User: The target is a bacterial protein with a uracil-DNA glycosylase-like domain, and the binder is a nanobody.

Target sequence: MLPDYVAPGLRTVFCGMAAGPRSAELGLYYAGHGNRFWPVLFRAGLVQEPLTVGSEARLLALGIGLTDLAKGAWGVDAAVPAVAHDPDRLARFVETWRPRSLAFNGKRAAQVFLGRKRVGYGAQEVRGLPVWVLPSTSGAAARYWDETVWRAFGTALRLSG

Starting nanobody: QVQLQESGGGLVQAGGSLRLSCAVSGSIVSINIMDWYRQAPGKQRELVASLFPEGFTYYADSVKGRFTITRDNAKNTVYLQMNSLKPEDTAVYYCHAIEIRGGSVTDYYDYWGQGTQVTVSS

A model of the two together, with the target as the first chain:
């Protein structure tokens, strides 16, 4: 189980479904082989220098937090049992910490949180909160990887505020 | 409507230079990111260079120190200066732009040029 990296009023908080196997083993976010999360932060202009696995505290200092939808489980999204999904915890998390936006790393966590069978990539507003749904950075999604959505998100984040 | 048109591609010997241009029709002021991508035969399209707001730039490791992205707002044009070209730089080069509209609830639009061929002979 990975800790939340959070503070009041962050620019955004990233939320995936659950820690992948390697991430859970190491206690580090997005540590799986081929995961594009850390590289894409720089390529999308969210950070001005490359960050690597283990840079969670540095990311938080830049106003960017990390959490997961299922804190009590790990695995690839399809392997995370439905009982481990905790959208109510995430809703309380948002109410408590008041991030300026919420960014889902992948559609599955977004679908569960929003209570929708289908979600598109991009921005939407949920009760006044900007919510972005981004292509999953996991290696399992590599065939359909398109960082244009991530790059639009990074630009929008830099322009807001 | 924003439209992008590349020019400046061609055949060049290894070690040579080319400057690609991307003419932006419509308002370049609304464009937040300008990119150059390339796609070699049989490979996936890759990001080569980006110009972000306030002048921050990104370069792929394979081109860093050799390629330079710049923007001329008066001419509504973005450039990619390519120096010390290698056969591995042979590809179709695409201009790409991202426009962000609205406030805190943001839709984005992206635009692609048609591509220009760069061929670097050994």
């Amino acid at each position: 189980m990975l800790p939340d990296y959070v503070a009041p009023g962050l620019r955004t908080v990233f939320c995936g479904m659950a820690a992948g196997p390697r991430s859970a083993e190491l206690g580090l976010y997005y540590a799986g082989h081929g995961n594009r999360f850390w590289p894409v932060l720089f390529r999308a202009g969210l950070v001005q220098e490359p960050l690597t696995v283990g840079s969670e505290a540095r990311l938080l200092a830049l106003g960017i937090g990390l959490t997961d939808l299922a804190k009590g489980a790990w695995g690839v999204d399809a392997a995370v049992p439905a009982v481990a999904h905790d959208p109510d915890r995430l809703a309380r998390f948002v109410e408590t910490w008041r991030p300026r936006s919420l960014a889902f790393n992948g559609k599955r966590a977004a679908q569960v949180f929003l209570g929708r069978k289908r979600v598109g990539y991009g921005a939407q507003e949920v009760r006044g909160l900007p919510v972005w749904v981004l292509p999953s950075t996991s290696g399992a999604a590599a065939r359909y990887w398109d960082e244009t959505v991530w790059r639009a998100f990074g630009t929008a984040l830099r322009l807001s505020g | 409507q924003v439209q992008l048109q590349e020019s400046g591609g061609g055949l060049v010997q290894a070690g040579g230079s080319l400057r690609l241009s991307c003419a932006v029709s419509g308002s370049i002021v609304s464009i937040n990111i300008m990119d150059w991508y390339r796609q070699a035969p049989g490979k996936q399209r890759e990001l080569v260079a980006s110009l972000f707001p306030e002048g921050f730039t990104y370069y792929a490791d394979s081109v860093k120190g050799r390629f330079t992205i710049t923007r001329d707002n008066a001419k509504n044009t973005v450039y990619l200066q390519m120096n010390s070209l290698k056969p591995e730089d042979t590809a179709v080069y695409y201009c790409h732009a991202i426009e962000i509209r609205g406030g805190s609830v943001t839709d984005y639009y992206d635009y692609w040029g048609q591509g220009t061929q760069v061929t670097v002979s050994s």

Where is the site?

Advisor: It is mostly helical, spanning target Phe42 to Gln48 and Glu147 to Leu159, with strands alongside. The nanobody meets it with all three CDR loops and some framework. Numbering is sequential along each chain, not by an antibody scheme. Every structure and effect here comes from a prediction, not a measurement.

User: Call the best design so far the parent. Is the Tyr58→Gln variant worse at binding than the parent?

Advisor: No, it's predicted to be better, and it becomes the parent. In CDR2, tyrosine lies against target Phe42 and Arg43 and hydrogen-bonds to the latter. Glutamine still touches Arg43 but bonds to the Phe42 backbone. Elsewhere, binder Tyr37 replaces Ser50 in bonding to target Arg151, and binder Asp107 reaches the backbone of target Ala123, so the benefit may be partly indirect.

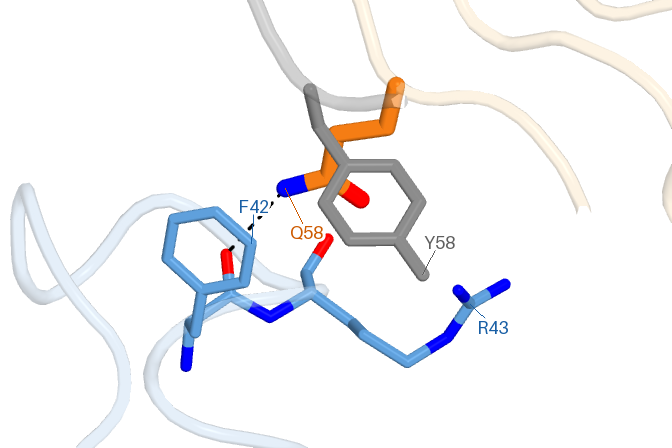
Tyr58→Gln beside target Phe42 and Arg43, with the old side chain gray, the new one orange and target residues blue. Dashes in these pictures mark polar contacts in a single prediction; the discussion ignores those that don't recur across predictions.

User: Is binding lower or higher after Phe52→Ser + Gln58→Ile?

Advisor: Much lower, by prediction. In the parent's CDR2, Phe52 rests on target Ala44 and Arg151, while Gln58 bonds to the target's backbone. Serine removes the ring, and isoleucine's side chain cannot hydrogen-bond. The variant has no reliable placement, and either swap could be responsible.

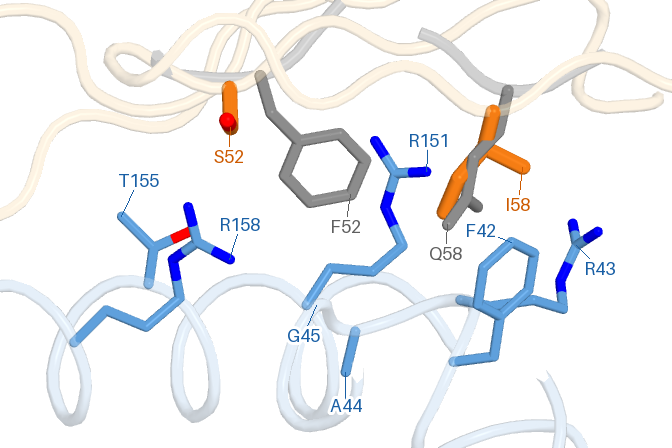
Phe52→Ser + Gln58→Ile near target Phe42, Arg43, Ala44 and Arg151.

User: Does Asn32→Trp + Asp35→Tyr + Ile98→Gln render the binder less effective?

Advisor: Yes, far less effective in the model. The parent's Asp35, in CDR1, forms a salt bridge with target Arg151. Its Ile98, in CDR3, covers target Thr148, Arg151 and Ala152, while its Asn32 only grazes the site. Losing a charge pair and a nonpolar contact while adding bulk plausibly spoils the fit, but the new pose is too uncertain to tell.

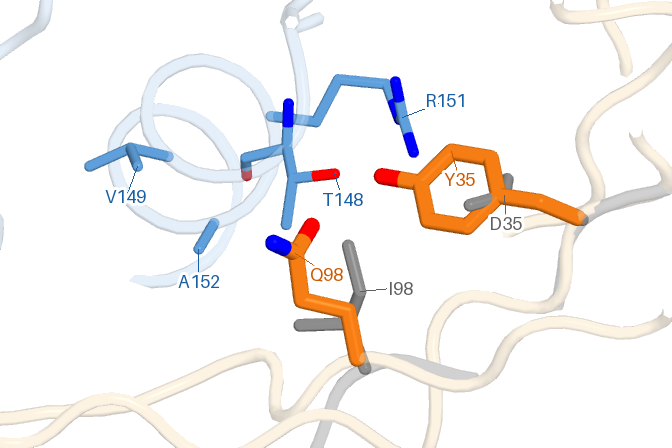
Asp35→Tyr + Ile98→Gln laid onto the parent's pose, with target Thr148, Arg151 and Ala152.

User: Would Phe52→Tyr tighten or loosen the grip on the target?

Advisor: Neither, likely: predicted binding is about the same, so the parent stays. Tyrosine gains a hydrogen bond to the backbone of target Arg43 but gives up the packing against target Ala44 and Arg151. Binder Ile98 also slips off target Arg151 and Ala152, so gains and losses may cancel.

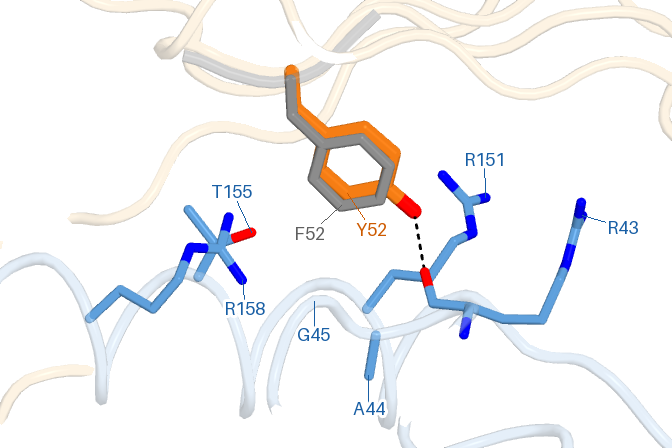
Phe52→Tyr with target Arg43, Ala44 and Arg151.

User: Gain, loss or no change from Gln58→Phe?

Advisor: A predicted loss. The ring sits against target Phe42 and Arg43 without glutamine's backbone bond. Binder Ser50 regains its bond to target Arg151, but binder Tyr37 and Asp107 lose their hydrogen bonds. In this parent, the ring apparently does not repay those losses.

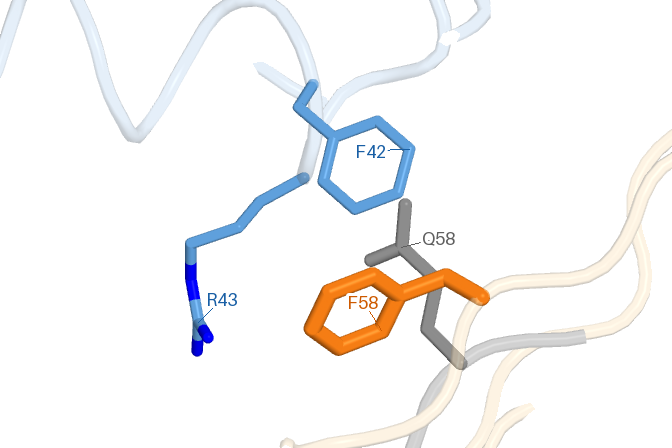
Gln58→Phe next to target Phe42 and Arg43.

User: Can you tell me if Asp35→Gly makes this a weaker binder?

Advisor: Yes, it's predicted to be much weaker. Glycine deletes the carboxylate that pairs with target Arg151, and the nanobody no longer settles into a dependable pose. Since this swap comes alone, it suggests that the salt bridge anchors the interface, though glycine could also loosen the local fold.

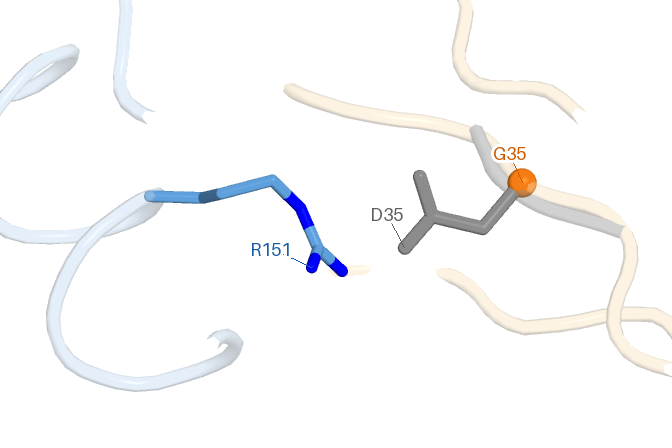
Asp35→Gly laid onto the parent's pose, with target Arg151.

User: Is the Phe56→Ile variant worse at binding than the parent?

Advisor: No, they're comparable in the prediction, and the parent is kept. This CDR2 phenylalanine only brushes target Gly45, and isoleucine only brushes target Arg158. With so little contact here, there is probably little to lose.

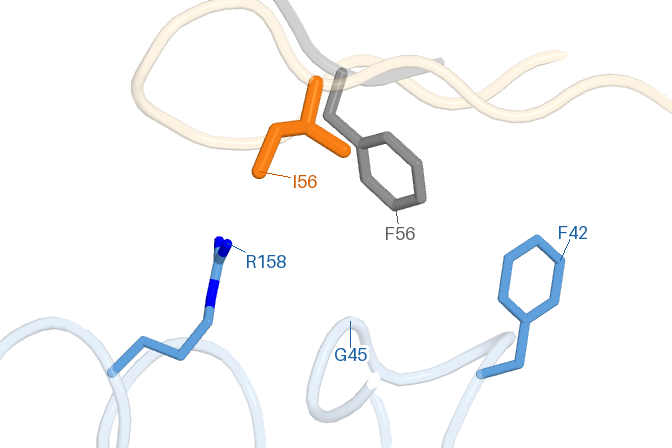
Phe56→Ile near target Phe42, Gly45 and Arg158.

User: Is binding lower or higher after Phe52→Ser alone?

Advisor: Far lower, as computed. Serine is presumably too small to replace the ring against target Ala44 and Arg151, and no trustworthy pose emerges. This swap could by itself explain the earlier drop with Gln58→Ile, whose own effect stays unknown.

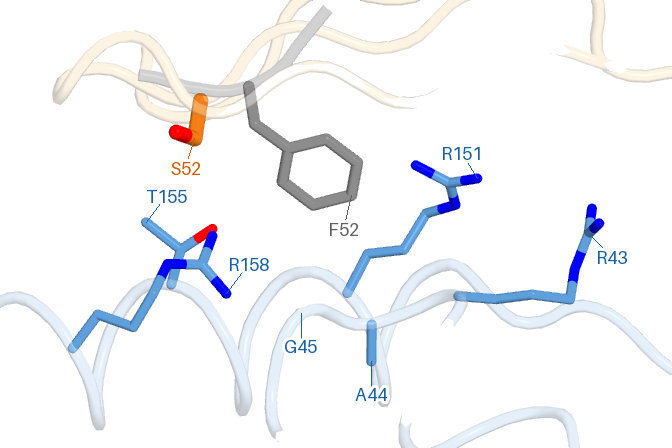
Phe52→Ser with target Ala44, Gly45 and Arg151.

User: Does Ile33→Thr + Phe52→Tyr + Val105→Gly make the binder less effective?

Advisor: No, it's modelled as far more effective, and all three swaps pass into the new parent. In CDR1, Ile33 leans on target Arg151 and Thr155, whereas threonine both touches Thr155 and hydrogen-bonds to it. Binder Tyr52 now bonds to target Arg151 and the backbone of Arg43 and Gly45, while nestling against Ala44, Gly45 and Arg158. In CDR3, Gly105 gives up valine's contacts with target Ala123 to Glu125.

Tyrosine alone makes no clear difference, so its companions may let it seat more fully, but no single swap can take the credit.

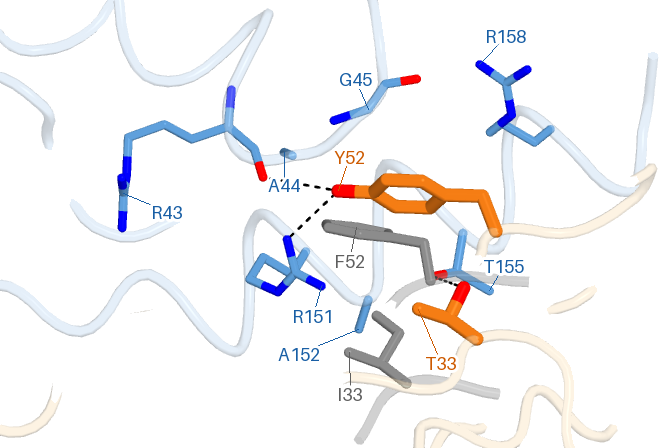
Ile33→Thr + Phe52→Tyr among target Arg43, Gly45, Arg151 and Thr155.

User: Would Gln58→Val + Ile98→Val + Thr106→Ser tighten or loosen the grip?

Advisor: Loosen it greatly, the prediction says. In the parent, Gln58 bonds to the backbone of target Phe42, Ile98 lies on target Arg151, Ala152 and Thr155, and Thr106 meets target Ala123 and Gln124. Shortening all three may leave gaps across the interface, though there is no credible new pose to confirm that.

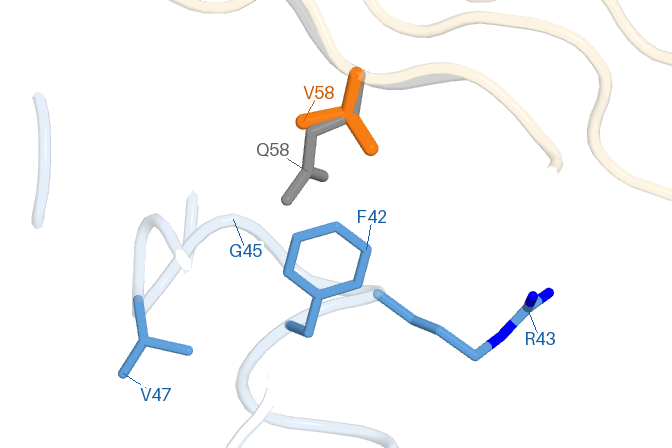
Gln58→Val laid onto the parent's pose, with target Phe42 and Arg43.

User: Gain, loss or no change from Glu54→Gly?

Advisor: A large computed loss. This CDR2 glutamate only skims target Arg158, and glycine makes no lasting contact, so the contacts don't explain the size of the drop. Lost charge attraction or a more flexible loop is possible.

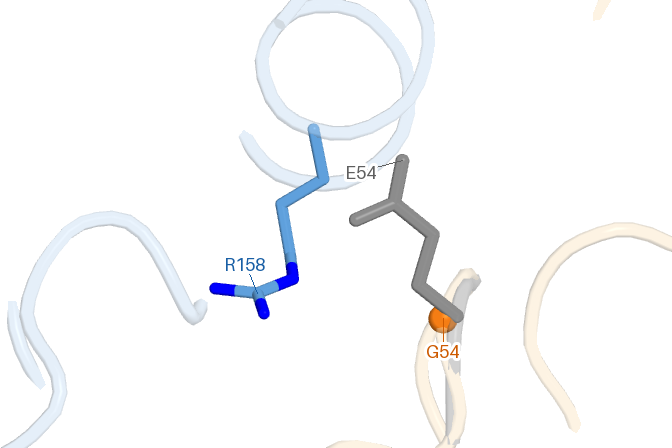
Glu54→Gly beside target Arg158.

User: I wonder whether Ser50→Pro + Thr106→Asp makes this a weaker binder.

Advisor: Yes, a far weaker one is expected. Proline removes the hydroxyl that binder Ser50 offers target Arg151 and may distort the start of CDR2. Aspartate puts a charge where binder Thr106 rests against target Ala123 and Gln124. The model cannot place this variant with confidence, and the two effects remain entangled.

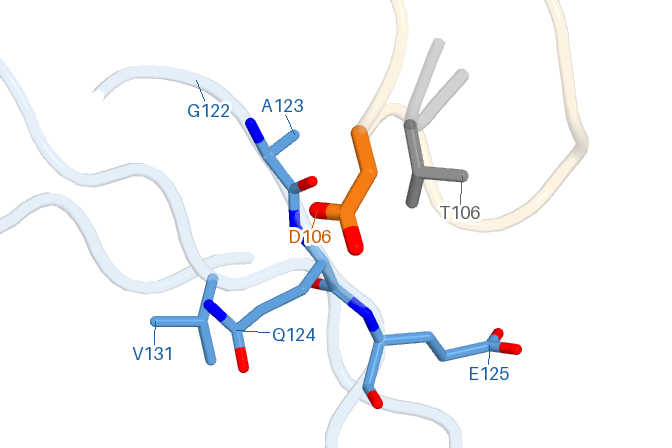
Thr106→Asp laid onto the parent's pose, with target Ala123, Gln124 and Glu125.

User: Is the Phe56→Ile + Tyr108→Ala + Asp110→Tyr variant worse than the parent?

Advisor: Yes, predicted binding is far worse. The parent's Phe56 now contacts target Gln48 and Arg158. In its CDR3, Tyr108 lies against target Trp132 and Ala152, and Asp110 against target Thr148. The new contacts are too uncertain to read. Losing the Tyr108 ring is a reasonable suspect, but Phe56→Ile may also cost more in this parent.

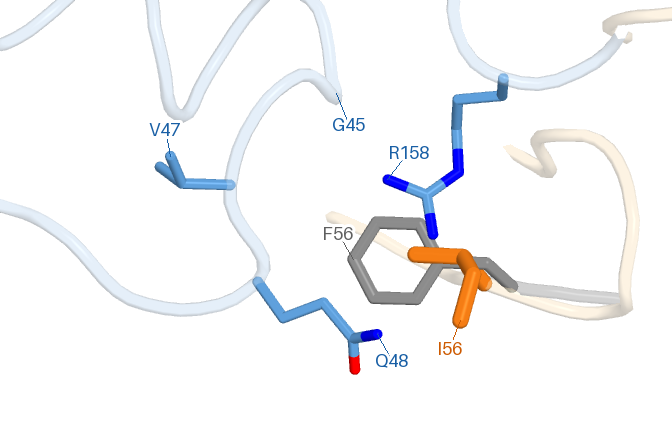
Phe56→Ile near target Gly45, Gln48 and Arg158.

User: Is binding lower or higher after Tyr52→Leu?

Advisor: Lower, according to the model. Leucine cannot make tyrosine's hydrogen bonds and only lightly touches target Gly45, Arg151, Thr155 and Arg158. Nonpolar character alone seems insufficient here, since a ring offers more reach and a broad packing face.

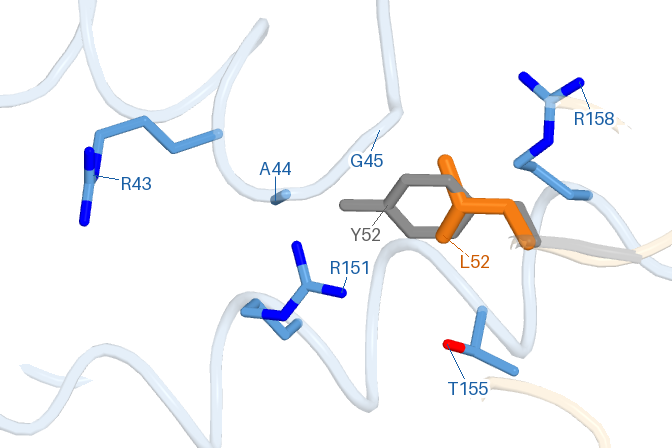
Tyr52→Leu among target Arg43, Gly45, Arg151 and Arg158.

User: Does Tyr52→Arg + Phe56→Leu render the binder less effective?

Advisor: Yes, much less effective by prediction. Binder Arg52 keeps only a contact with target Gly45, and binder Leu56 holds target Arg158 but loses Gln48. Besides dropping the hydrogen bonds, arginine brings positive charge near target Arg151 and Arg158, which may repel it. Leucine's share is unknown.

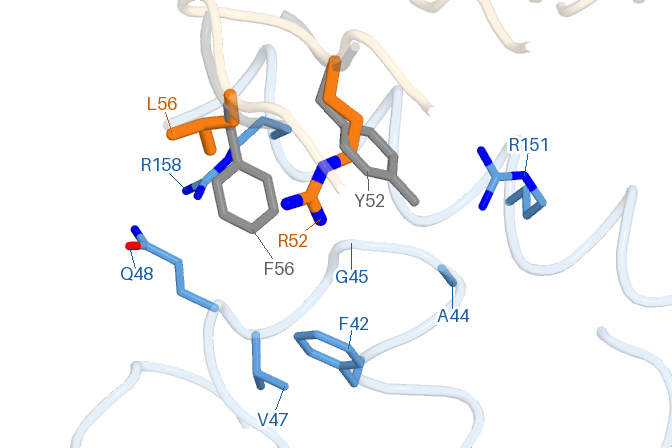
Tyr52→Arg + Phe56→Leu with target Gly45, Gln48, Arg151 and Arg158.

User: Would Glu54→Gly + Gln58→Phe tighten or loosen the grip?

Advisor: Tighten it, as modelled, and this variant becomes the parent. Binder Phe58 trades glutamine's backbone bond for ring packing against target Phe42 and Arg43, while Gly54 has no steady partner. Nearby, the backbone of binder Pro53 gains a hydrogen bond to target Arg158, and binder Phe56 reaches target Phe42, although Tyr52 loses its bond to target Gly45.

Each swap is unfavorable alone, Gln58→Phe in an earlier parent. Perhaps glycine lets CDR2 adjust in a way that pays off only with the ring at position 58.

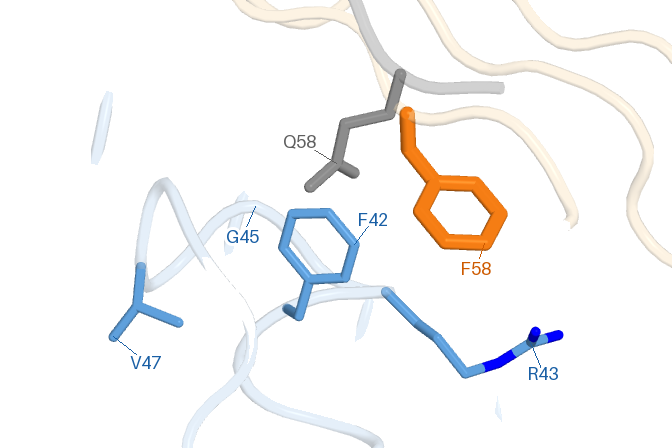
Gln58→Phe with target Phe42, Arg43, Gly45 and Val47.

User: Gain, loss or no change from Asn32→Val + Tyr52→Phe + Phe56→Tyr?

Advisor: A large predicted loss. Binder Val32 lacks asparagine's contacts with target Thr155 and Leu159. Binder Phe52 still lies on target Ala44 and Gly45 but has no hydroxyl for hydrogen bonding. Binder Tyr56 adds bonds to target Gln48 and Arg158 while leaving Phe42 and Gly45. Those new bonds apparently cannot offset the combined losses.

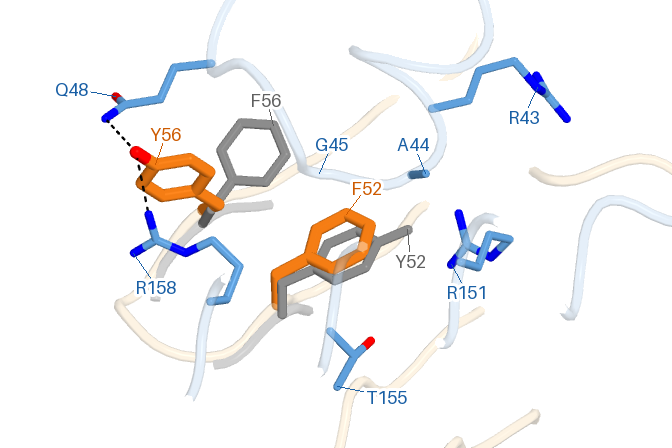
Tyr52→Phe + Phe56→Tyr near target Ala44, Gly45, Gln48 and Arg158.

User: Might Asp35→Ser + Asp110→Tyr make this a weaker binder?

Advisor: Yes, far weaker in the prediction. Binder Ser35 loses the salt bridge to target Arg151, and the nanobody adopts a different pose. Binder position 110 leaves target Thr148, its tyrosine instead touching target Arg22, Leu26, Leu28 and Val53 and bonding to the Ala31 backbone. The move fits an anchoring role for Asp35, though both swaps may contribute.

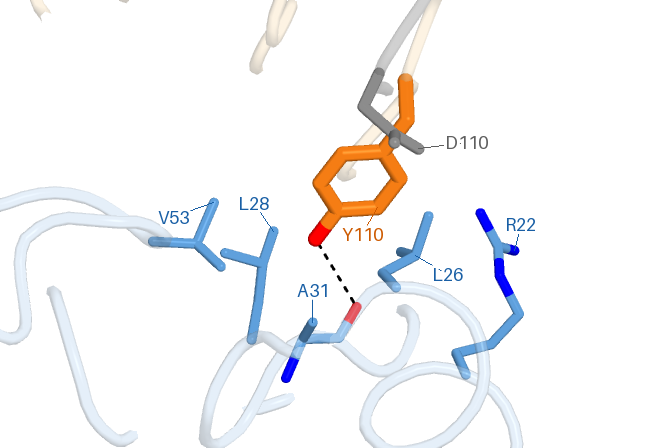
Asp110→Tyr with the parent laid onto the new pose, near target Arg22, Leu26, Leu28, Ala31 and Val53.

User: Which design is best overall?

Advisor: The one carrying Ile33→Thr + Phe52→Tyr + Glu54→Gly + Tyr58→Phe + Val105→Gly. It is predicted to bind far better than the start, with a confidently modelled interface.

Final sequence: QVQLQESGGGLVQAGGSLRLSCAVSGSIVSINTMDWYRQAPGKQRELVASLYPGGFTFYADSVKGRFTITRDNAKNTVYLQMNSLKPEDTAVYYCHAIEIRGGSGTDYYDYWGQGTQVTVSS

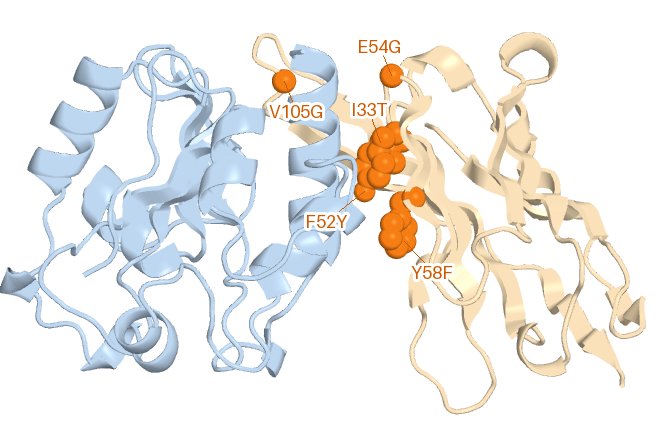
The whole final complex, with the target pale blue, the binder pale orange and side chains that differ from the start as orange spheres.

User: What does this target want from a binder?

Advisor: The predictions favor a polar cluster around target Arg151, with a carboxylate at binder position 35 and hydroxyls from binder Tyr37, Ser50 and Tyr52. Binder position 52 needs an aromatic ring, and in the final setting tyrosine also ties into the backbone of target Arg43 and Ala44.

Around that center, the favored design covers the target helix from Ala152 to Leu159 with nonpolar Ile98 and Ile100, and uses the small, polar Thr33 to bond to target Thr155. Binder Phe56 and Phe58 set rings against target Phe42, and binder Tyr108 sets one against target Trp132. These roles rest mainly on contacts and combined swaps, so they are less certain.

The predictions argue against removing the charge at binder position 35, or placing a small, aliphatic or probably a positive side chain at 52. They favor binder Gly54 and Phe58 as a pair, so avoid introducing either alone.